# Reading an antibody interface with a chymotrypsin inhibitor

An aspartate sits one step from the end of our target's chain, a negative charge directly after an arginine. The target is a chymotrypsin inhibitor, and the binder is an antibody Fv.

Here is the target: ELDEGNGLRRPVCGEMAELLACPLVNLPVCGTDGNTYANECLLCVQKMKTRQDIRILNNGRCRDT

And here is the starting design: VH: QVQLVQSGAEVKKPGASVKVSCKASGYTFLSSWIHWVRQAPGQGLEWMGRIVIINLFTKYAPRLQDRVTMTRDTSTSTVYMELSSLRSEDTAVYYCARLRFGPDAYWGQGTTVTVSS VL: DVVMTQSPLSLPVTLGQPASISCKSSQSLLDIFGDDLLNWFQQRPGQSPRRLIYEASNRSSGVPDRFSGSGSGTDFTLKISRVEAEDVGVYYCMQTKQPPFTFGQGTRLEIK

Predicted complex (target, then binder):
């Protein structure tokens, strides 16, 4: 999988994140806030909650702690 | 070979600020996260915060968040920790560290900061 | 904040004998993947800390197999099967489950 720009992918935040109705799909991503999310939708929920520009470092778990 | 090399010892008066550097080499700097940890004389380790290098996302220990700032300079592969409004209880050795999921972890050599009248 | 409690705080040990250090957390350290986000560090006199164990039971690079970690959830143990003179120092557990990340108080291991 490829990151864009400076090696970071922007999350695609759709209606499910806005409605707090994320699916139970296990496709983990590592956010630039230092958290591993069970899926991209959950990252989007956190991005909206905190109003931080959280992007995706990599698919899968975070490699640094 | 991975190294984290820190700036030298500092002596400061109460109320001043200190800025400690941590220069990384031997790995891809932008993909790393750096922790700062301090240790007062004869005491245990205290986590100060973590910086995600690529986009400057920081998380600080709540006790310190009003006084600590972590930054970086990508052109020199260097992370900085600045602590303001210094008090005598800030006298400590300050360490930078990279802690990976997986077998590798790296610590700087430590920087002694002494705060005295 | 997650409180990390180590016991004992001072551990005199005869060379060649086993040593055991307990670390208990005030909250579970299991993440959503079933990994315990608990680390063990060794700090020899006058040196920077060195990680011994990550994810409760995995040895870091270059760590002798006489060091082992066990436990899950809230109760963790670091064991040294045969203490050597070079093992003198202070041992810390650290949780990286949630900020602020926190250390135990430290266990000073010394040869008696």
């Amino acid at each position: 999988e490829l990151d864009e720009g400076n090696g970071l992918r922007r999350p695609v935040c759709g209606e499910m994140a806005e409605l707090l109705a994320c699916p139970l799909v296990n496709l983990p991503v590592c956010g630039t806030d230092g958290n591993t999310y069970a899926n991209e939708c959950l990252l989007c929920v956190q991005k909206m909650k905190t109003r931080q520009d959280i992007r995706i470092l990599n698919n899968g778990r975070c490699r640094d702690t | 070979q991975v190294q984290l090399v820190q700036s030298g010892a500092e002596v400061k008066k109460p109320g001043a600020s200190v800025k400690v550097s941590c220069k990384a080499s031997g790995y891809t700097f932008l993909s790393s996260w750096i922790h700062w940890v301090r240790q007062a004389p004869g005491q245990g380790l205290e986590w100060m915060g973590r910086i995600v290098i690529i986009n400057l996302f920081t998380k600080y220990a709540p006790r310190l968040q009003d006084r600590v700032t972590m930054t970086r300079d990508t052109s020199t592969s260097t992370v900085y920790m600045e602590l303001s409004s210094l008090r005598s209880e800030d006298t400590a050795v300050y360490y930078c560290a990279r802690l990976r999921f997986g077998p590798d972890a790296y610590w700087g050599q430590g920087t002694t900061v002494t705060v005295s009248s | 904040d997650v409180v990390m409690t180590q016991s004992p705080l001072s551990l005199p040990v005869t060379l060649g004998q086993p040593a055991s250090i307990s670390c208990k957390s005030s909250q579970s350290l299991l993440d959503i993947f079933g990994d315990d986000l608990l680390n063990w560090f060794q700090q020899r006199p006058g040196q920077s800390p060195r990680r011994l164990i990550y994810e409760a039971s995995n040895r870091s690079s270059g760590v002798p197999d006489r060091f082992s970690g066990s436990g899950s959830g809230t109760d963790f143990t670091l064991k040294i099967s045969r203490v050597e003179a070079e093992d003198v120092g202070v041992y810390y557990c650290m949780q990286t489950k949630q900020p602020p990340f926190t250390f135990g108080q430290g266990t000073r291991l010394e040869i008696k």

We follow a ranked series of variants, comparing each with the template, the best design so far. Numbering runs sequentially along each chain rather than by an antibody convention. Nothing here is measured: the structures are predictions, and each effect on binding is a computed judgment of the modelled interface.

## Round 1: heavy-chain Arg98Asn

We begin in CDR-H3, trading arginine for a short, neutral amide. The starting design has no reliable pose on the target, so we cannot say what the arginine touches. Predicted binding is reduced. The variant's placement is just as uncertain, leaving no contacts to explain the loss.

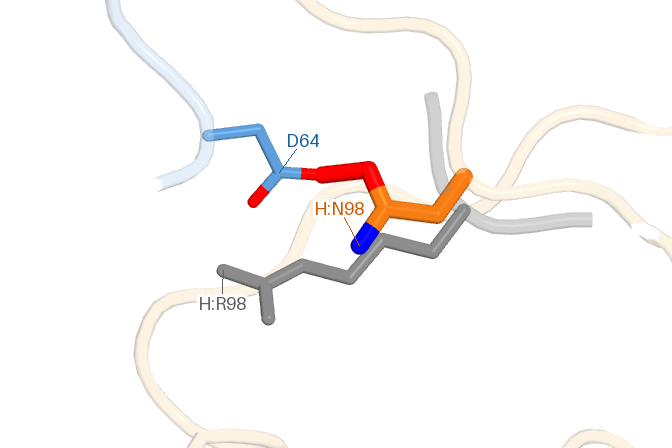
Heavy-chain Arg98Asn, with the old side chain in gray, the new one in orange and target Asp64 in blue. Throughout, dashed lines are the polar contacts of just the one model drawn; the text follows the consensus of the predictions, so the two can differ.

## Round 2: heavy-chain Arg98Lys

The same arginine, its partners still unknown, now becomes lysine. This too comes out behind in the prediction, with no settled pose. Positive charge alone apparently cannot replace arginine here.

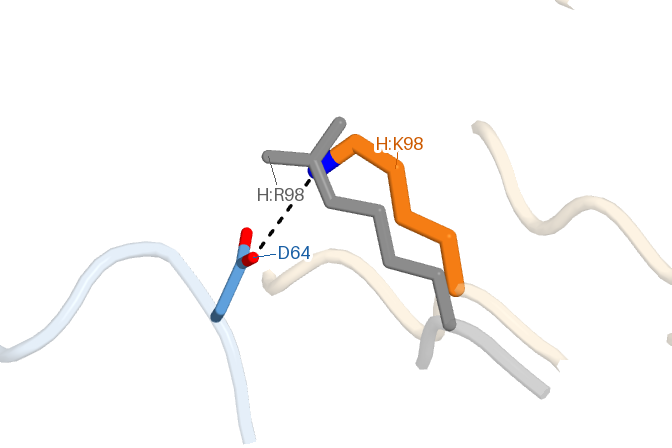
Heavy-chain Arg98Lys, shown with target Asp64.

## Round 3: heavy-chain Leu99Asp

Next door, a leucine with no assignable contacts becomes aspartate. The predicted effect is negative. A charge may be unwelcome at this hydrophobic position, but without a dependable pose that is a guess.

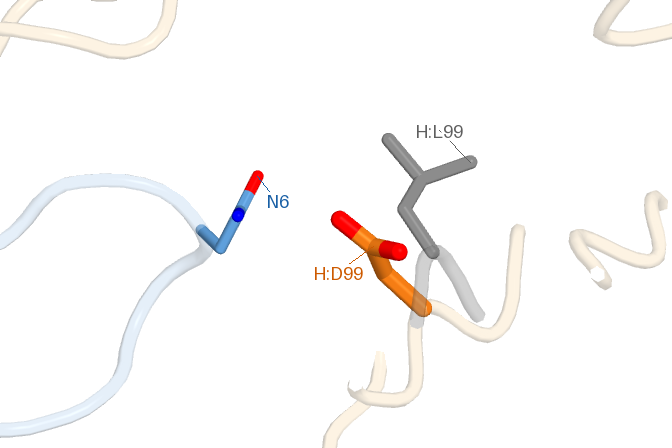
Heavy-chain Leu99Asp and target Asn6, with the old binder overlaid on the new pose.

## Round 4: heavy-chain Phe57Asn

In CDR-H2, an aromatic ring whose partners we cannot identify gives way to a small polar group. The variant is inferior by the score. Losing nonpolar surface may matter, though the complex remains too uncertain to tell.

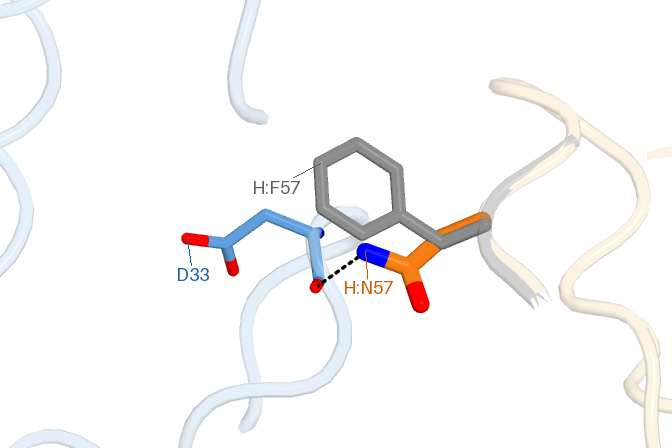
Heavy-chain Phe57Asn and target Asp33, with the old binder overlaid on the new pose.

## Round 5: heavy-chain Arg100Lys

Back in CDR-H3, another arginine with undefined contacts becomes lysine. The substitution is predicted to impair binding. No trustworthy pose emerges, so we can only suspect that arginine's reach or its broader hydrogen bonding matters.

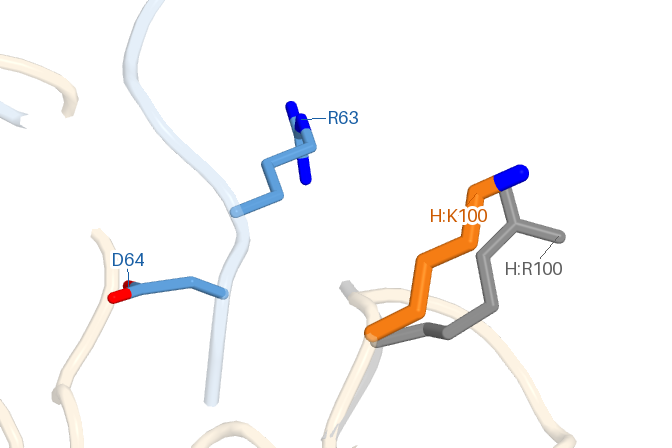
Heavy-chain Arg100Lys and target Arg63 and Asp64, with the old binder overlaid on the new pose.

## Round 6: heavy-chain Trp33Ile

Now take CDR-H1, where a bulky tryptophan, likewise unplaced, becomes a branched isoleucine. Predicted binding is reduced. The pose stays unresolved and offers no explanation, and the starting design remains our template.

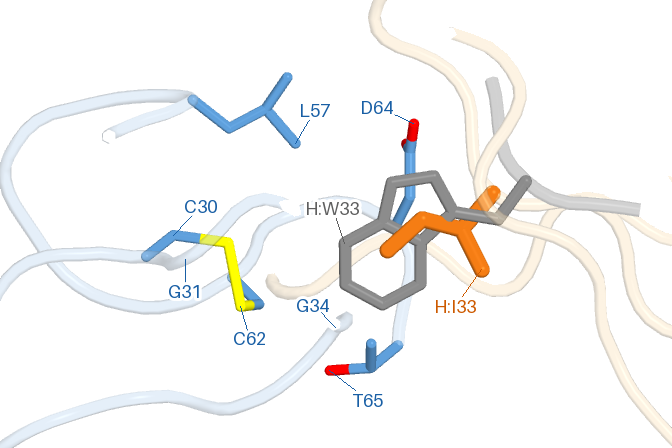
Heavy-chain Trp33Ile, with target residues including Gly34, Leu57 and Cys62.

## Round 7: heavy-chain Trp33Phe

That same tryptophan now becomes phenylalanine, one ring in place of two. Predicted binding is greatly improved, and this becomes the template.

We now have a credible pose. The phenylalanine rests against target Gly34, Leu57, Cys62, Asp64 and Thr65, while its backbone hydrogen-bonds to that aspartate. A single flat ring probably fits between the target's strands and its tail in a way that neither tryptophan nor isoleucine can.

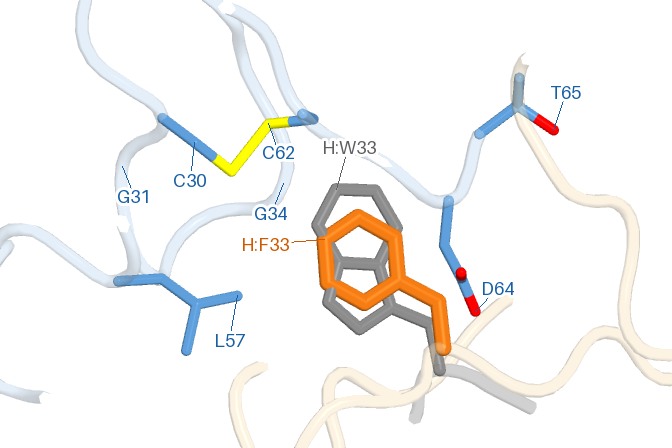
Heavy-chain Trp33Phe, with target residues including Gly34, Leu57, Cys62 and Asp64.

## Round 8: heavy-chain Arg50Thr

This CDR-H2 arginine hydrogen-bonds to the backbone of target Asp33 and lies against target Gly34 and Thr65. With threonine in its place, the design comes out far behind in the prediction. The pose becomes uncertain again, plausibly because threonine is too short to span those two parts of the target.

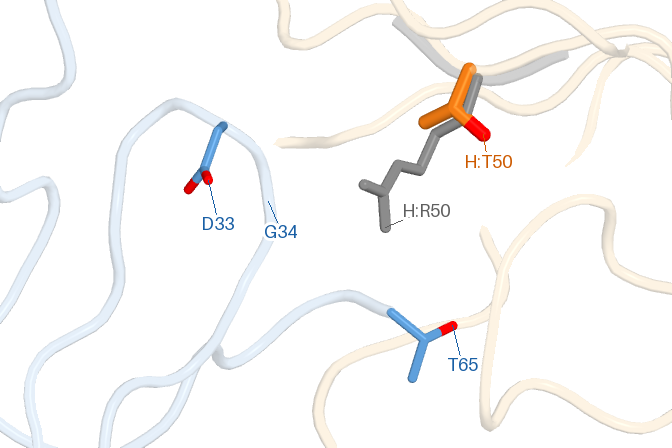
Heavy-chain Arg50Thr overlaid on the template's pose, with target Asp33, Gly34 and Thr65.

## Round 9: heavy-chain Phe101Asp

Aspartate replaces a CDR-H3 phenylalanine that contacts target Cys62, Arg63 and Thr65 and pairs backbone to backbone with that arginine. Predicted binding is essentially unchanged, so the template stays.

The aspartate keeps the backbone bond and forms a salt bridge with target Arg61. Elsewhere, contacts with the target's tail are both gained and lost, and these shifts may roughly cancel.

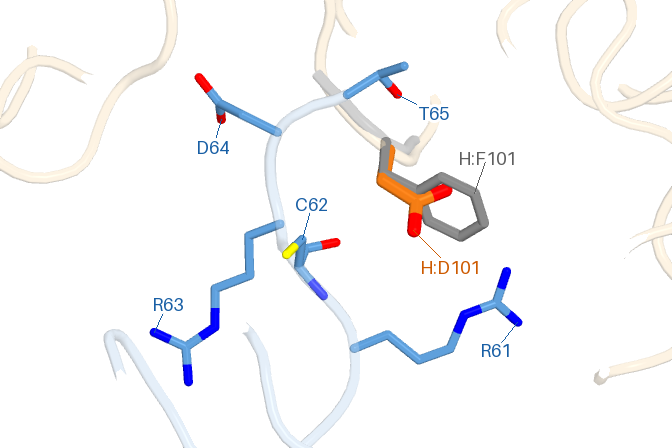
Heavy-chain Phe101Asp, with target Arg61 through Thr65.

## Round 10: heavy-chain His35Gly

Here we remove a CDR-H1 side chain that hydrogen-bonds to the backbone of target Thr65. The predicted effect is negative. Glycine makes no lasting contact with the target. Light-chain Thr96 and Phe101 now touch that terminal threonine, but their packing seems a poor substitute for the histidine.

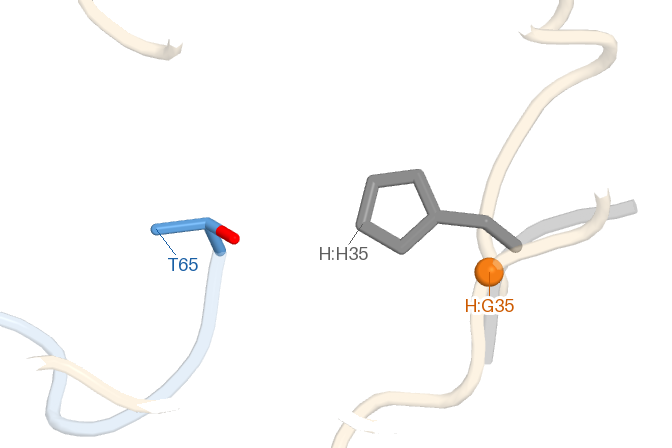
Heavy-chain His35Gly, shown with target Thr65.

## Round 11: heavy-chain Ser32His

This CDR-H1 serine only grazes target Asp64, and it becomes histidine. The variant is far inferior by the score and can no longer be placed reliably. Perhaps the ring crowds the loop beside heavy-chain Phe33. Notice that a residue with little contact is not necessarily free to change.

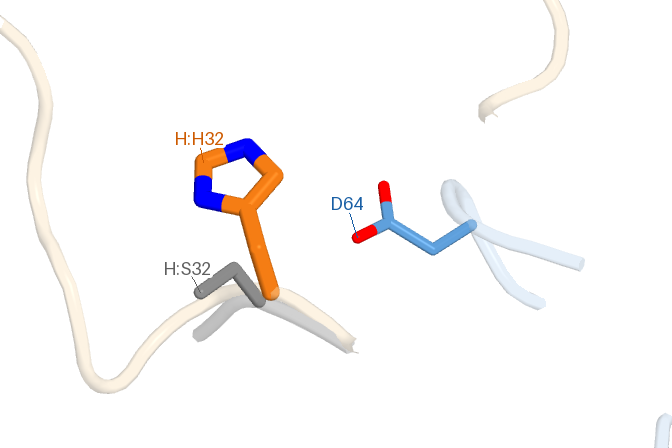
Heavy-chain Ser32His, shown with target Asp64.

## Round 12: heavy-chain Phe101Arg

We return to the phenylalanine lying along target Cys62, Arg63 and Thr65, this time substituting arginine. Predicted binding is improved, and the substitution joins the template.

The arginine keeps the backbone pairing, lies against target Arg61 and Arg63, and hydrogen-bonds to the backbone of target Cys62. That bond and the long side chain's packing may outweigh repulsion from nearby target Arg61. Charge alone would have pointed us to aspartate.

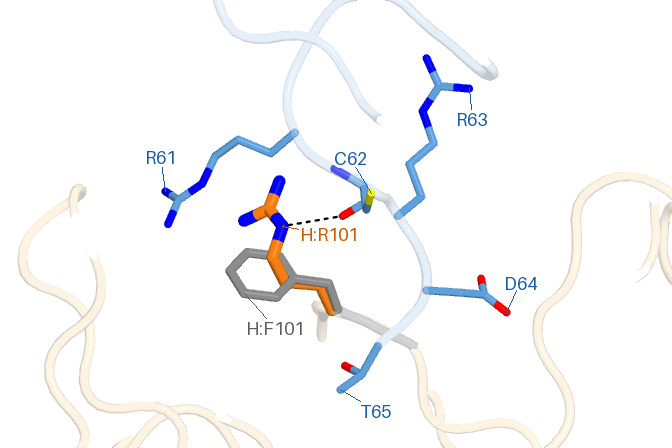
Heavy-chain Phe101Arg, with target Arg61 through Thr65.

## Round 13: heavy-chain Asn55Ser

In CDR-H2, an asparagine that touches and hydrogen-bonds to target Thr32 becomes serine. The variant comes out ahead in the prediction and takes over as the template.

Serine bonds to that threonine's backbone, and heavy-chain Phe57 gains contact with target Asp53 and Ile54. The shorter side chain may let the loop settle closer.

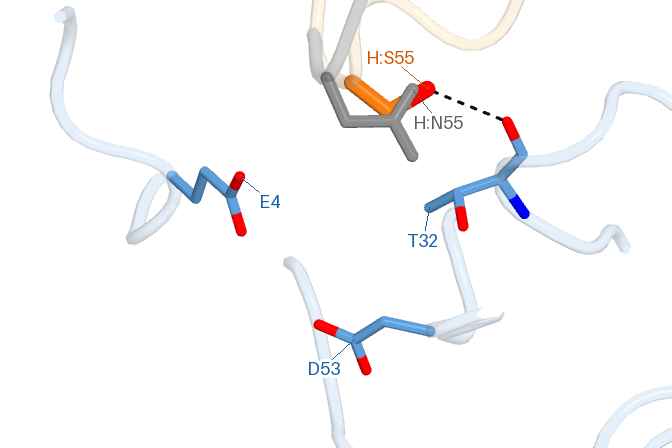
Heavy-chain Asn55Ser, with target Glu4, Thr32 and Asp53.

## Round 14: heavy-chain Val52Leu

A valine in the same loop brushes target Thr32, Asp33, Gly34 and Leu57. Leucine adds one carbon, and predicted binding is sharply reduced.

The leucine itself presses against target Thr32 and Leu57. But heavy-chain Phe33 loses target Leu57 and Cys62, and heavy-chain Ser55 loses its hydrogen bond. The extra bulk seems to wedge its neighbours away from their partners.

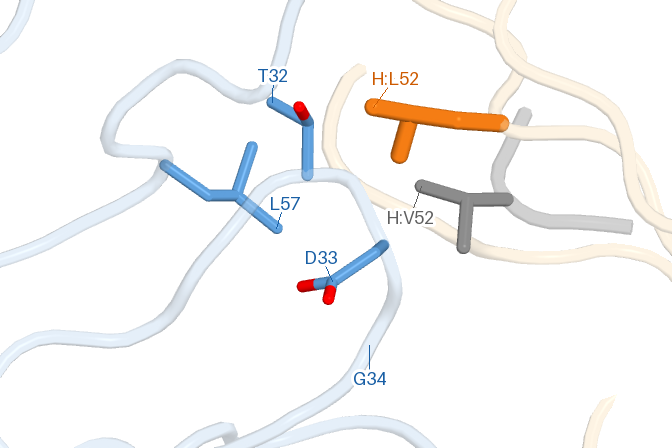
Heavy-chain Val52Leu, with target Thr32, Asp33, Gly34 and Leu57.

## Round 15: heavy-chain Leu30Asp

A CDR-H1 leucine with no persistent target contact becomes aspartate. The two designs are about level in the prediction, and the template keeps leucine. Aspartate finds no steady partner either, suggesting that this position lies outside the interface.

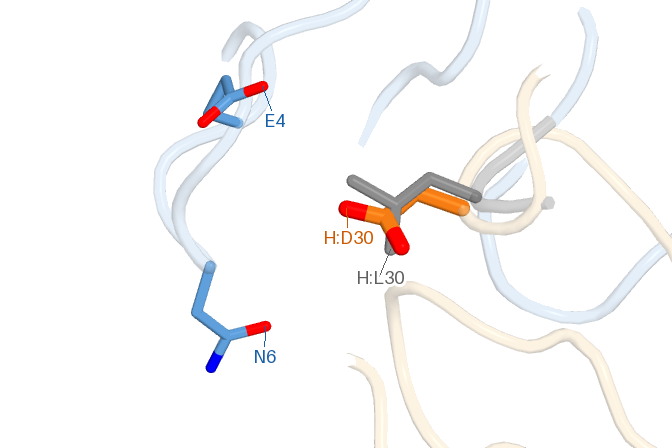
Heavy-chain Leu30Asp, with target Glu4 and Asn6.

## Round 16: heavy-chain Phe33Ile

Isoleucine now replaces the ring that meets target Gly34, Leu57, Cys62, Asp64 and Thr65. This is predicted to impair binding. Isoleucine holds only the last two, along with the backbone hydrogen bond. Heavy-chain Arg50 gains bonds to target Gly34 and Asn35, apparently too little to make up for the ring's reach.

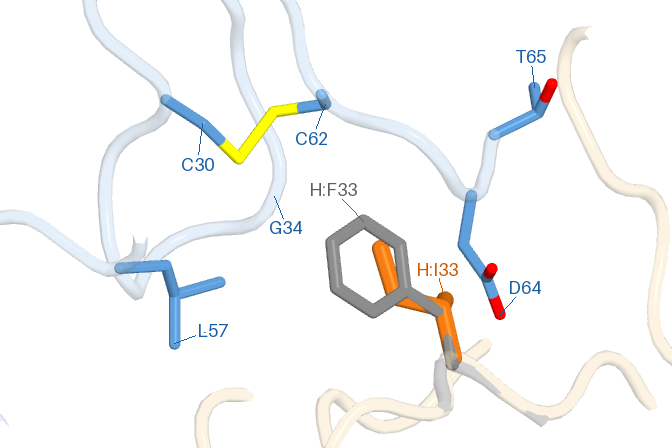
Heavy-chain Phe33Ile, with target residues including Leu57, Cys62, Asp64 and Thr65.

## Round 17: heavy-chain Phe33Tyr

The same ring, nestled between the target's strands and tail, gains a hydroxyl. The predicted effect is strongly negative. Tyrosine loses target Cys62 but keeps the other contacts, which hardly explains so large a drop. One possibility is that the hydroxyl has neither room nor a hydrogen-bond partner.

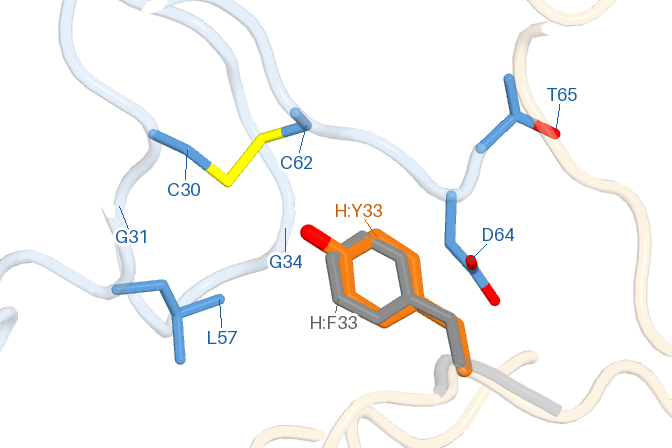
Heavy-chain Phe33Tyr, with target residues including Cys30, Gly31, Leu57 and Cys62.

## Round 18: light-chain Phe33Trp

Over in CDR-L1, a phenylalanine resting on target Pro28, Thr36 and Arg61 becomes tryptophan. Predicted binding is about the same, and the template stands. Tryptophan retains those contacts, reaches target Ala38 and hydrogen-bonds to target Asn26. There seems to be room here, but extra contacts need not bring a predicted gain.

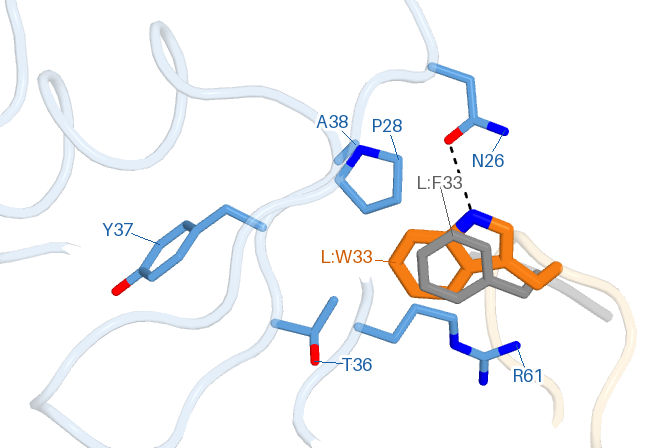
Light-chain Phe33Trp, with target residues including Asn26, Pro28, Thr36, Ala38 and Arg61.

## Heavy-chain Trp33Phe, Asn55Ser and Phe101Arg together

The best design is the template from round 13, which carries these three substitutions. It is far superior to the start by the score, and its interface is modelled with confidence.

Here is its sequence: VH: QVQLVQSGAEVKKPGASVKVSCKASGYTFLSSFIHWVRQAPGQGLEWMGRIVIISLFTKYAPRLQDRVTMTRDTSTSTVYMELSSLRSEDTAVYYCARLRRGPDAYWGQGTTVTVSS VL: DVVMTQSPLSLPVTLGQPASISCKSSQSLLDIFGDDLLNWFQQRPGQSPRRLIYEASNRSSGVPDRFSGSGSGTDFTLKISRVEAEDVGVYYCMQTKQPPFTFGQGTRLEIK

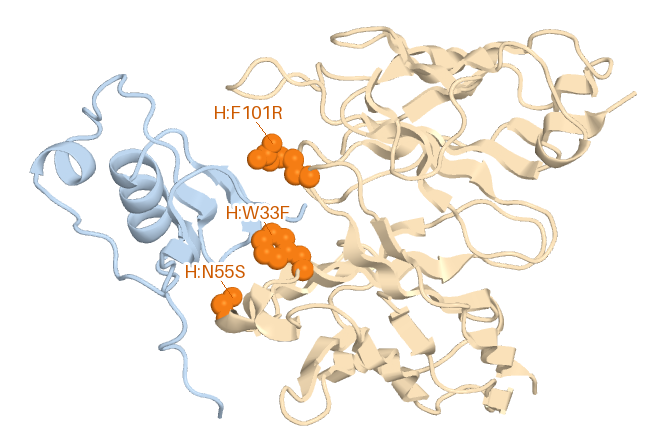
The whole complex, with the target in pale blue, the binder in pale orange and the side chains that differ from the start as orange spheres.

So what does this target want? Above all, the predictions favor phenylalanine at heavy-chain position 33, against target Gly34, Leu57 and Cys62. Tryptophan, tyrosine and isoleucine all fall behind it.

They also favor a polar grip on the target's tail. Heavy-chain Arg98 and Arg100 form salt bridges with target Asp64, the aspartate we began with, although their replacements are tested only in the unplaced starting design. Heavy-chain His35 and the backbone of heavy-chain Leu99 hold target Thr65, while heavy-chain Arg101 bonds to the tail's backbone.

Around target Thr32 and Asp33, the favored CDR-H2 offers a long Arg50, a small Ser55 and an aromatic Phe57. Light-chain Asp31 and Asp35 pair with target Arg61, though no round tests them, and light-chain position 33 accepts either phenylalanine or tryptophan.

Finally, the predictions argue against adding bulk at heavy-chain Ser32 or Val52, against cutting back heavy-chain His35 or Arg50, and against choosing a residue by charge alone. They favor side chains that fit the available space and reach the target's exposed backbone.